A phenylalanine at the end of a glutamate-rich helix marks the site on a Bacteroidota peroxiredoxin where this nanobody is modelled to bind. All structures are predictions, and effects on binding are computed from their interfaces, not measured.

Target: MAKLTIGLSSGSIDKLTGAGVMMTGAAADDYEIEVYVLLTAARAFIKGNETLTDSVVEYPAHREYMIDKLNELNTPSWYEFFEQAKEFTDVKIYICSLAGKLWGGEKKEDFVDIVDGLCGIGQYLDAANEADLHINI

Starting nanobody: EVQLLESGGGEVQPGGSLRLSCAASGFTFGTKAMSWYRQAPGKQREWVSVITWDGMTKYAESVKGRFTISRDNAKNTLYLQMSSLRAEDTAVYYCAKGGYRDGERRVYWGQGTLVTVKP

This is the structural model for those sequences.
Amino acid sequence: MAKLTIGLSSGSIDKLTGAGVMMTGAAADDYEIEVYVLLTAARAFIKGNETLTDSVVEYPAHREYMIDKLNELNTPSWYEFFEQAKEFTDVKIYICSLAGKLWGGEKKEDFVDIVDGLCGIGQYLDAANEADLHINI
Amino acid sequence: EVQLLESGGGEVQPGGSLRLSCAASGFTFGTKAMSWYRQAPGKQREWVSVITWDGMTKYAESVKGRFTISRDNAKNTLYLQMSSLRAEDTAVYYCAKGGYRDGERRVYWGQGTLVTVKP
């Protein structure tokens, strides 16, 4: 089974939705997936924050437009995409410890239910080196 | 609350076909992956198939090429078309949805529908 490693560097809706689309596609192709949540991305993974719609990176003036279009298209939220991937294949989601602490998360239960654990940056770098495919987004 | 109601089970001859349905309510069906599982007498429950919100599918090796999972998001209904049925396909078939509640991972199950392939 091929392995995909994803480094998440942004917690914005546009980036997380894009990651979710990639994960869903990889899961359908029998990839095992490891996701590493880095620094600013960790904000979205704090319990309760998975529903925030306050940030997009590209075209921030179009935030409401993008949200409205995604709803019109009946698109899953980024969180629903991530949940879906975990139902499709083996997906592990790790919060890098510094990233978690930046946003007030220190232990697994401080994060959304799909998080599997905490990690250090060395674990991410090792996983990326061993992966068949590595994407940073 | 999540409700999943399977139907369409019954007795069938080897090589025959059967279509299972699952009516879903209590959640937003169209944005969730949905799955079928089965449990033969005396065996552990095993995964059969999963379908994404937009129709990508995956199958257990034992059913590939014989079973087709599908969904109708307008009707909140999940389907499993079974063909070329064999004795080893005899099981209670469950519609399933994953999710999380109160910080715990949960799989929501229907009551199941019995499929019997005659010897």
């Amino acid at each position: 089974m091929a392995k995909l490693t994803i480094g998440l560097s942004s917690g914005s809706i546009d980036k997380l939705t894009g990651a979710g689309v990639m994960m869903t596609g990889a899961a359908a192709d029998d990839y095992e997936i490891e996701v590493y949540v880095l620094l600013t991305a960790a904000r979205a993974f704090i319990k309760g924050n998975e529903t925030l719609t306050d940030s997009v990176v590209e075209y921030p003036a179009h935030r409401e437009y993008m949200i409205d279009k995604l709803n019109e298209l009946n698109t899953p939220s980024w969180y629903e995409f991530f949940e879906q991937a975990k139902e499709f294949t083996d997906v592990k989601i790790y919060i890098c410890s510094l990233a978690g602490k930046l946003w007030g998360g220190e232990k697994k239960e401080d994060f959304v239910d799909i998080v599997d654990g905490l990690c250090g940056i060395g674990q991410y770098l090792d996983a990326a080196n061993e992966a068949d495919l590595h994407i940073n987004i | 609350e999540v409700q999943l109601l399977e139907s369409g089970g019954g007795e069938v001859q080897p090589g025959g076909s059967l279509r299972l349905s699952c009516a879903a309510s209590g959640f937003t069906f169209g944005t969730k992956a949905m799955s079928w599982y089965r449990q033969a007498p005396g065996k552990q429950r095993e995964w059969v198939s999963v379908i994404t919100w937009d129709g990508m599918t995956k199958y257990a090796e034992s059913v590939k090429g014989r079973f087709t999972i599908s969904r109708d998001n307008a009707k909140n209904t999940l389907y499993l078309q079974m063909s070329s049925l064999r004795a080893e396909d005899t099981a209670v078939y469950y519609c399933a949805k994953g999710g999380y509640r109160d910080g715990e991972r949960r799989v929501y199950w229907g009551q199941g529908t019995l499929v019997t392939v005659k010897p």

Numbering is sequential along each chain. Every change is made in the nanobody, and each trial is compared with the reference, the best design up to that point.

Trial 1 changes I to V at position 51 in CDR2, with G to V at 98 and R to Y at 105 in CDR3. I51 grazes target F88, while G98 and R105 graze target E87. Predicted binding is far weaker. The variant has no reliable placement on the target, and no single change can be blamed.

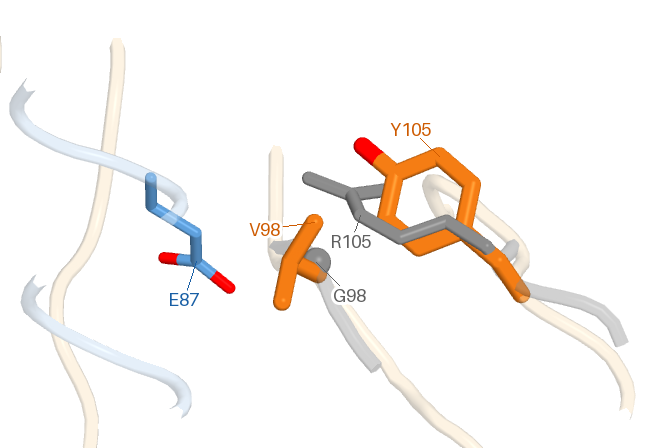
R to Y at 105 and G to V at 98 near target E87, overlaid on the reference pose, with old side chains gray, new ones orange and target residues blue. Only one of the repeated predictions is pictured each time, with dashes for its possible hydrogen bonds; the description keeps to bonds found in a majority of the models.

Trial 2 alters CDR3: G to T at position 98, Y to R at 100 and R to Q at 101. Y100 rests against target E83, D113 and I114, whereas G98 and R101 only brush target E87 and D113, respectively. The calculation strongly disfavors the combination. No dependable complex emerges, possibly because the loop loses its aromatic contact.

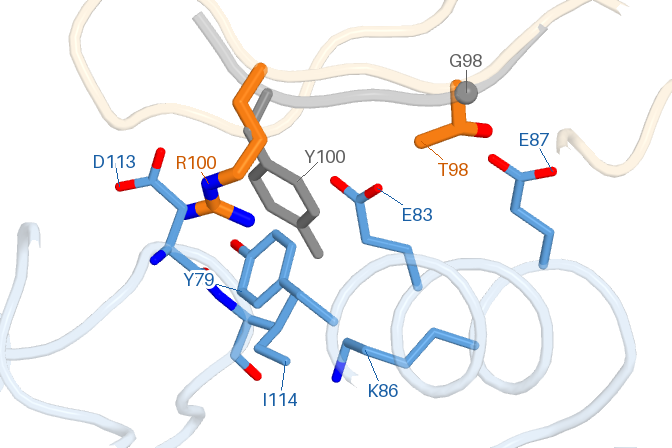
Y to R at 100 and G to T at 98, overlaid on the reference pose near target E83, E87 and I114.

Trial 3 combines W to D at position 53, M to F at 56 and Y to R at 100. In CDR2, W53 covers target T75, P76, F81 and Q84, and M56 meets target T24 and A28. Predicted binding is much weaker, with no credible pose. Removing two aromatic contacts may strip away too much packing.

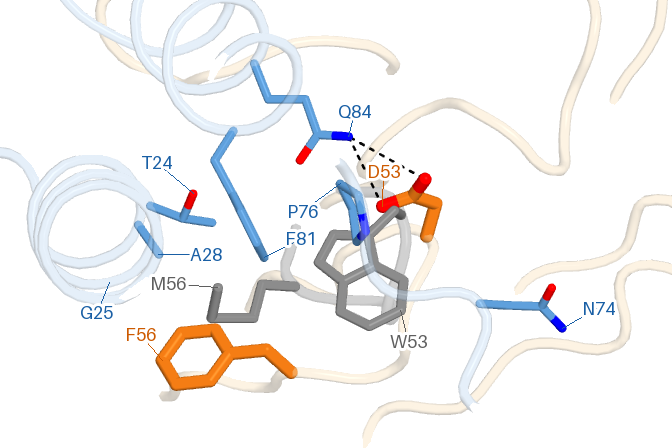
W to D at 53 and M to F at 56, with target T24, A28, P76 and F81.

Trial 4 makes only the Y to R change at position 100, replacing the ring that lies on target E83, D113 and I114. It is strongly disfavored by the calculation, and this change alone leaves the pose uncertain. Although arginine complements the nearby acids in charge, the patch seems to need a broad aromatic face.

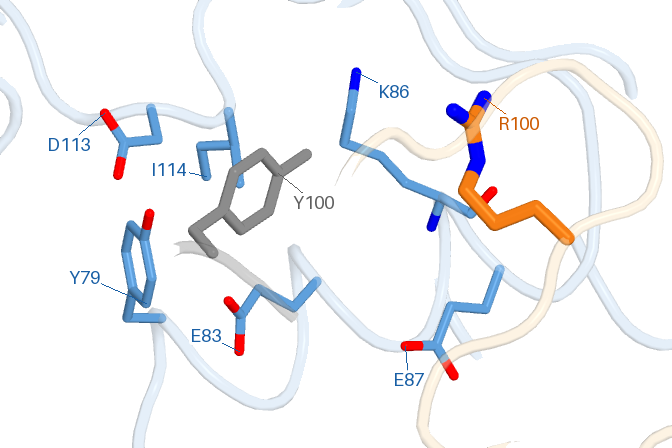
Y to R at 100, overlaid on the reference pose among target E83, D113 and I114.

Trial 5 changes K to N at position 32 in CDR1, where the lysine forms a salt bridge with target E80. Predicted binding is weaker. N32 scarcely reaches target E80 and Q84; elsewhere, W53 gains target N74 and Y100 loses target E83. The likely cost is the ion pair, which a short, neutral amide cannot supply.

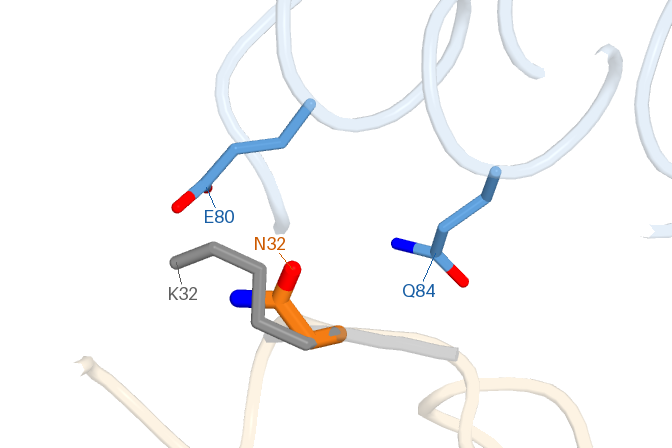
K to N at 32, beside target E80 and Q84.

Trial 6 introduces A to Y at position 33, T to V at 52 and W to L at 53. A33 sits against target Q84, T52 against target F88, and W53 over the target patch around P76 and F81. The calculation heavily disfavors the set and finds no trustworthy pose. Crowding at 33 and reduced coverage at 53 are both plausible causes.

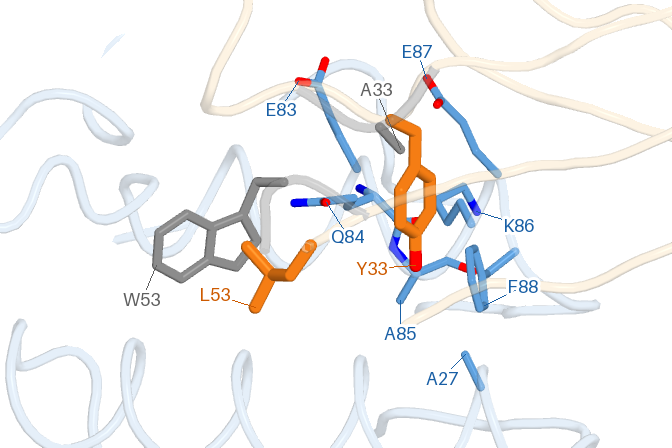
W to L at 53 and A to Y at 33, overlaid on the reference pose near target Q84, E87 and F88.

Trial 7 changes W to M at position 53, Y to R at 100 and R to D at 105, residues that face target F81, I114 and E87, respectively. Predicted binding is far weaker, and the placement is unresolved. Arginine at 100 could account for this alone, so little is learned about the other changes.

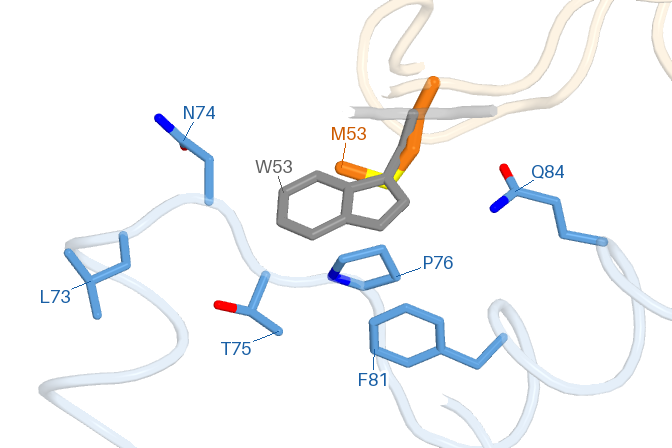
W to M at 53, with target T75, P76, F81 and Q84.

Trial 8 joins A to T at position 33 and K to D at 58 with Y to R at 100. K58 pairs with target D30, leans on target F88 and hydrogen-bonds to its backbone. The variant is strongly disfavored by the calculation and lacks a reliable pose. Aspartate might repel target D30, but the accompanying arginine obscures any such effect.

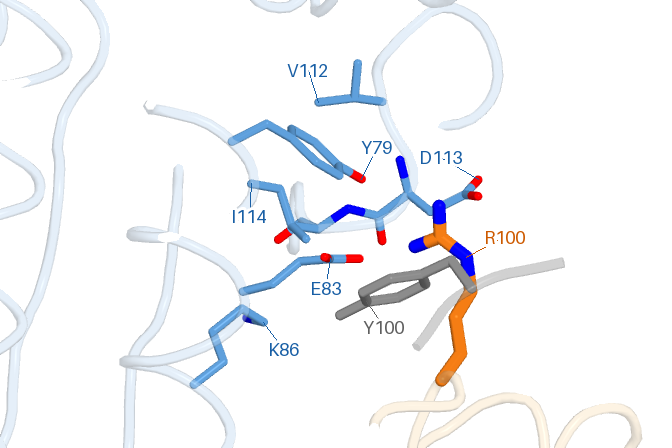
Y to R at 100, overlaid on the reference pose beside target E83, K86, D113 and I114.

Trial 9 changes G to R at position 98, Y to N at 100 and R to K at 105, covering the ring on target I114 and two marginal contacts with target E87. Much weaker binding is predicted, without a convincing complex. Loss of the ring is a likely contributor, though a bulky residue at 98 may also interfere.

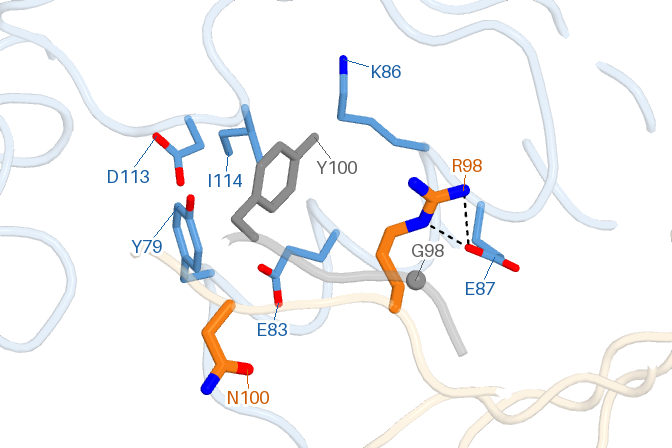
Y to N at 100 and G to R at 98, with target E83, E87, D113 and I114.

Trial 10 changes R to E at position 101, which only skims target D113. Predicted binding is stronger, and this variant replaces the starting design as the reference. E101 is just as peripheral, so its contacts do not explain the gain.

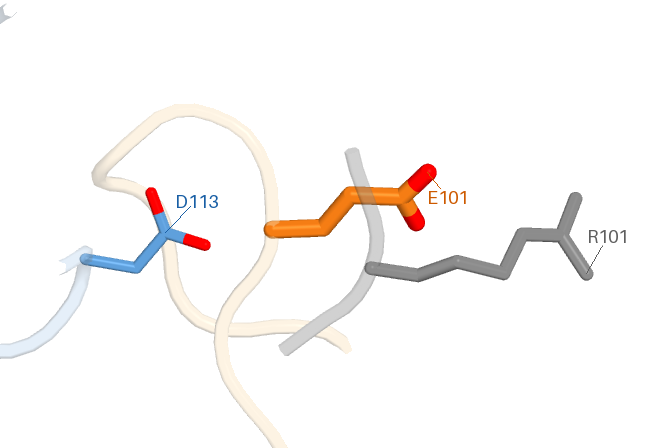
R to E at 101, near target D113.

Trial 11 makes three changes: T to S at position 52, G to S at 98 and Y to W at 100. In the reference, T52 contacts target F88, G98 grazes target E87, and Y100 lies against target E83, K86, D113 and I114. The calculation favors the set, and all three are carried forward. S52 touches target Q84 as well as F88, S98 hydrogen-bonds to target E87, and W100 keeps the tyrosine's partners. The added hydroxyl at 98 and the larger ring may both help, but the contributions cannot be separated.

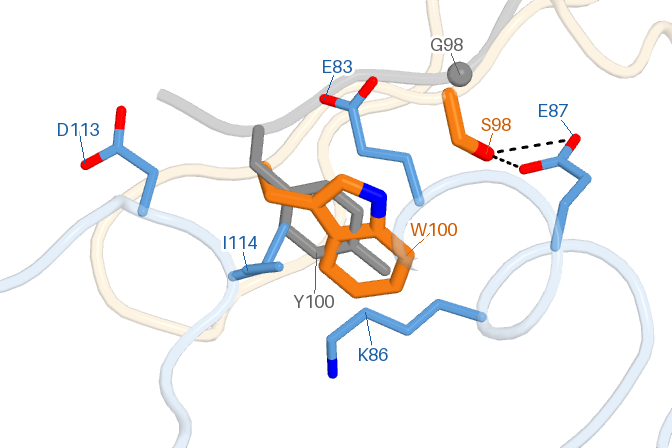
Y to W at 100 and G to S at 98, with target E83, K86, E87, D113 and I114.

Trial 12 changes G to V at position 103 in CDR3, where the backbone hydrogen-bonds to the backbone of target D113 and V115. Predicted binding becomes far weaker. V103 rests on target K108 in place of those bonds, and W53 regains packing with target Q84. Glycine probably permits a close approach or loop shape that branched valine cannot.

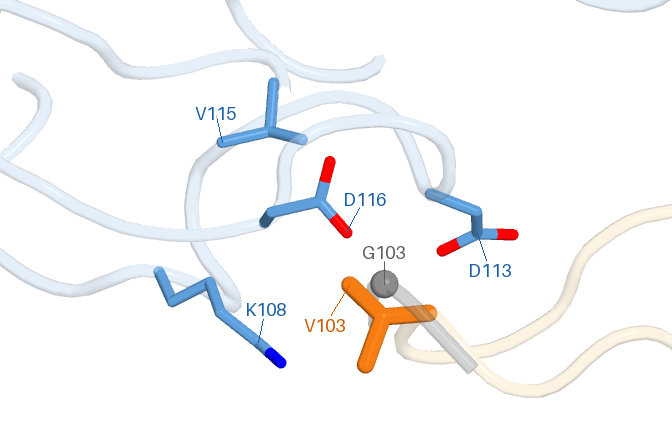
G to V at 103, with target K108, D113, V115 and D116.

Trial 13 changes S to Y at position 35, whose serine hydrogen-bonds to target E87. The calculation strongly disfavors it and gives no dependable placement. A phenol ring is probably too large for the space the serine occupies.

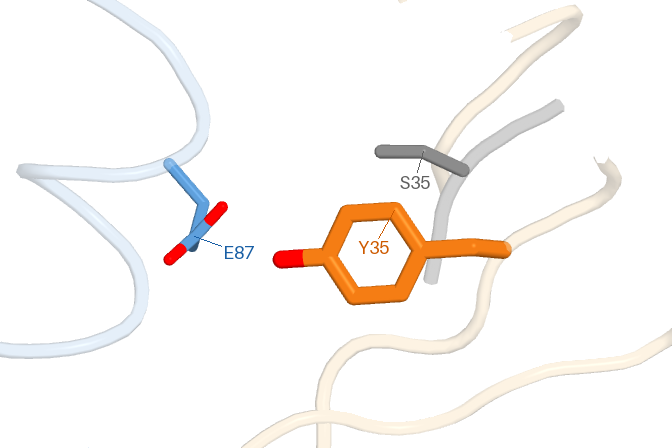
S to Y at 35, beside target E87.

Trial 14 changes T to E at position 57, a CDR2 residue in glancing contact with target F88. Predicted binding is essentially unchanged, and the reference stays. E57 remains at the margin, which may explain why the added charge is tolerated.

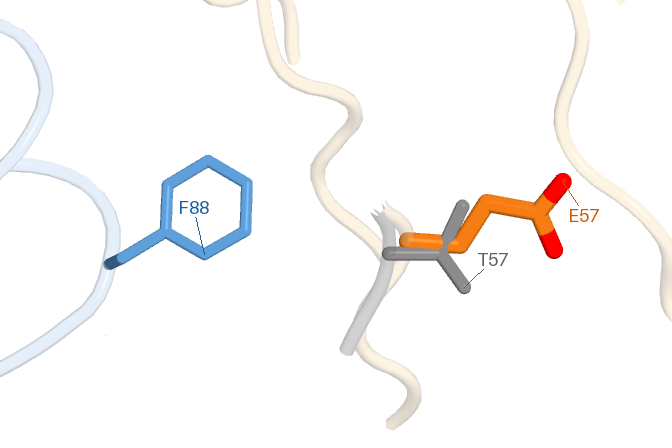
T to E at 57, near target F88.

Trial 15 changes D to N at position 102 in CDR3. The aspartate makes a backbone hydrogen bond to target K108 but sits close to the similarly charged target D113. Stronger binding is predicted, and the variant becomes the reference. N102 keeps that bond, adds a backbone hydrogen bond to target D113 and contacts target E109. Removing the charge while preserving the size probably relieves repulsion.

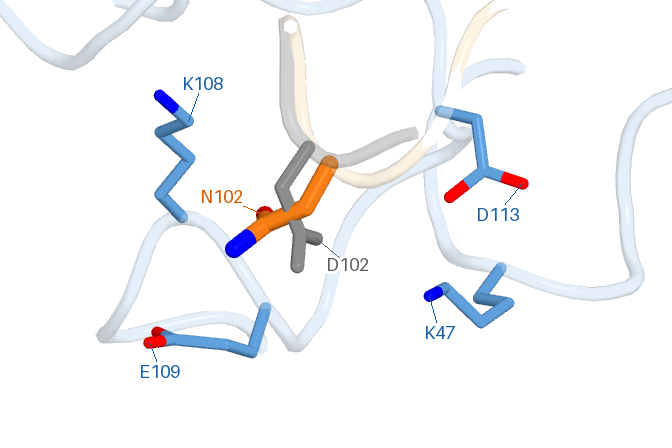
D to N at 102, with target K108, E109 and D113.

Trial 16 changes W to Y at position 53. The tryptophan lies over target T75, P76 and F81, with a backbone hydrogen bond to target Q84. The calculation has no clear preference, so W53 is retained. Y53 preserves all these contacts except T75, suggesting that a smaller aromatic ring covers the essential surface.

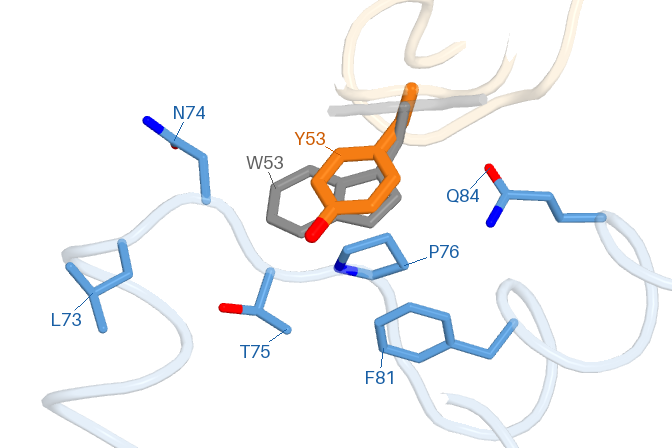
W to Y at 53, with target T75, P76, F81 and Q84.

The best design is that of trial 15, carrying S52, S98, W100, E101 and N102. Its predicted binding is far stronger than that of the starting nanobody, although the interface is modelled with only moderate confidence.

Final nanobody: EVQLLESGGGEVQPGGSLRLSCAASGFTFGTKAMSWYRQAPGKQREWVSVISWDGMTKYAESVKGRFTISRDNAKNTLYLQMSSLRAEDTAVYYCAKSGWENGERRVYWGQGTLVTVKP

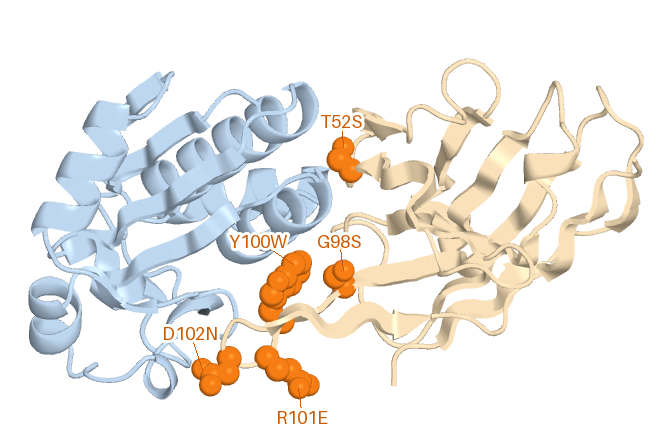
The final complex, with the target pale blue, the nanobody pale orange and side chains that differ from the start as orange spheres.

The predictions favor a binder with two aromatic anchors: tryptophan or tyrosine at 53, over target P76 and F81, and at 100, against target E83 and I114. Lysine at 32 pairs with target E80, and lysine at 58 with target D30, though the latter is never tested alone. Small residues suit the approach to target E87 and F88, with serine at 35, 52 and 98, the last two supported only as part of a combined change. Beside target D113, the calculation prefers neutral asparagine at 102 and glycine at 103 for backbone hydrogen bonding. It disfavors trading the ring at 100 for arginine, giving up the lysine at 32, placing an acid at 102, and adding bulk at 35 or 103.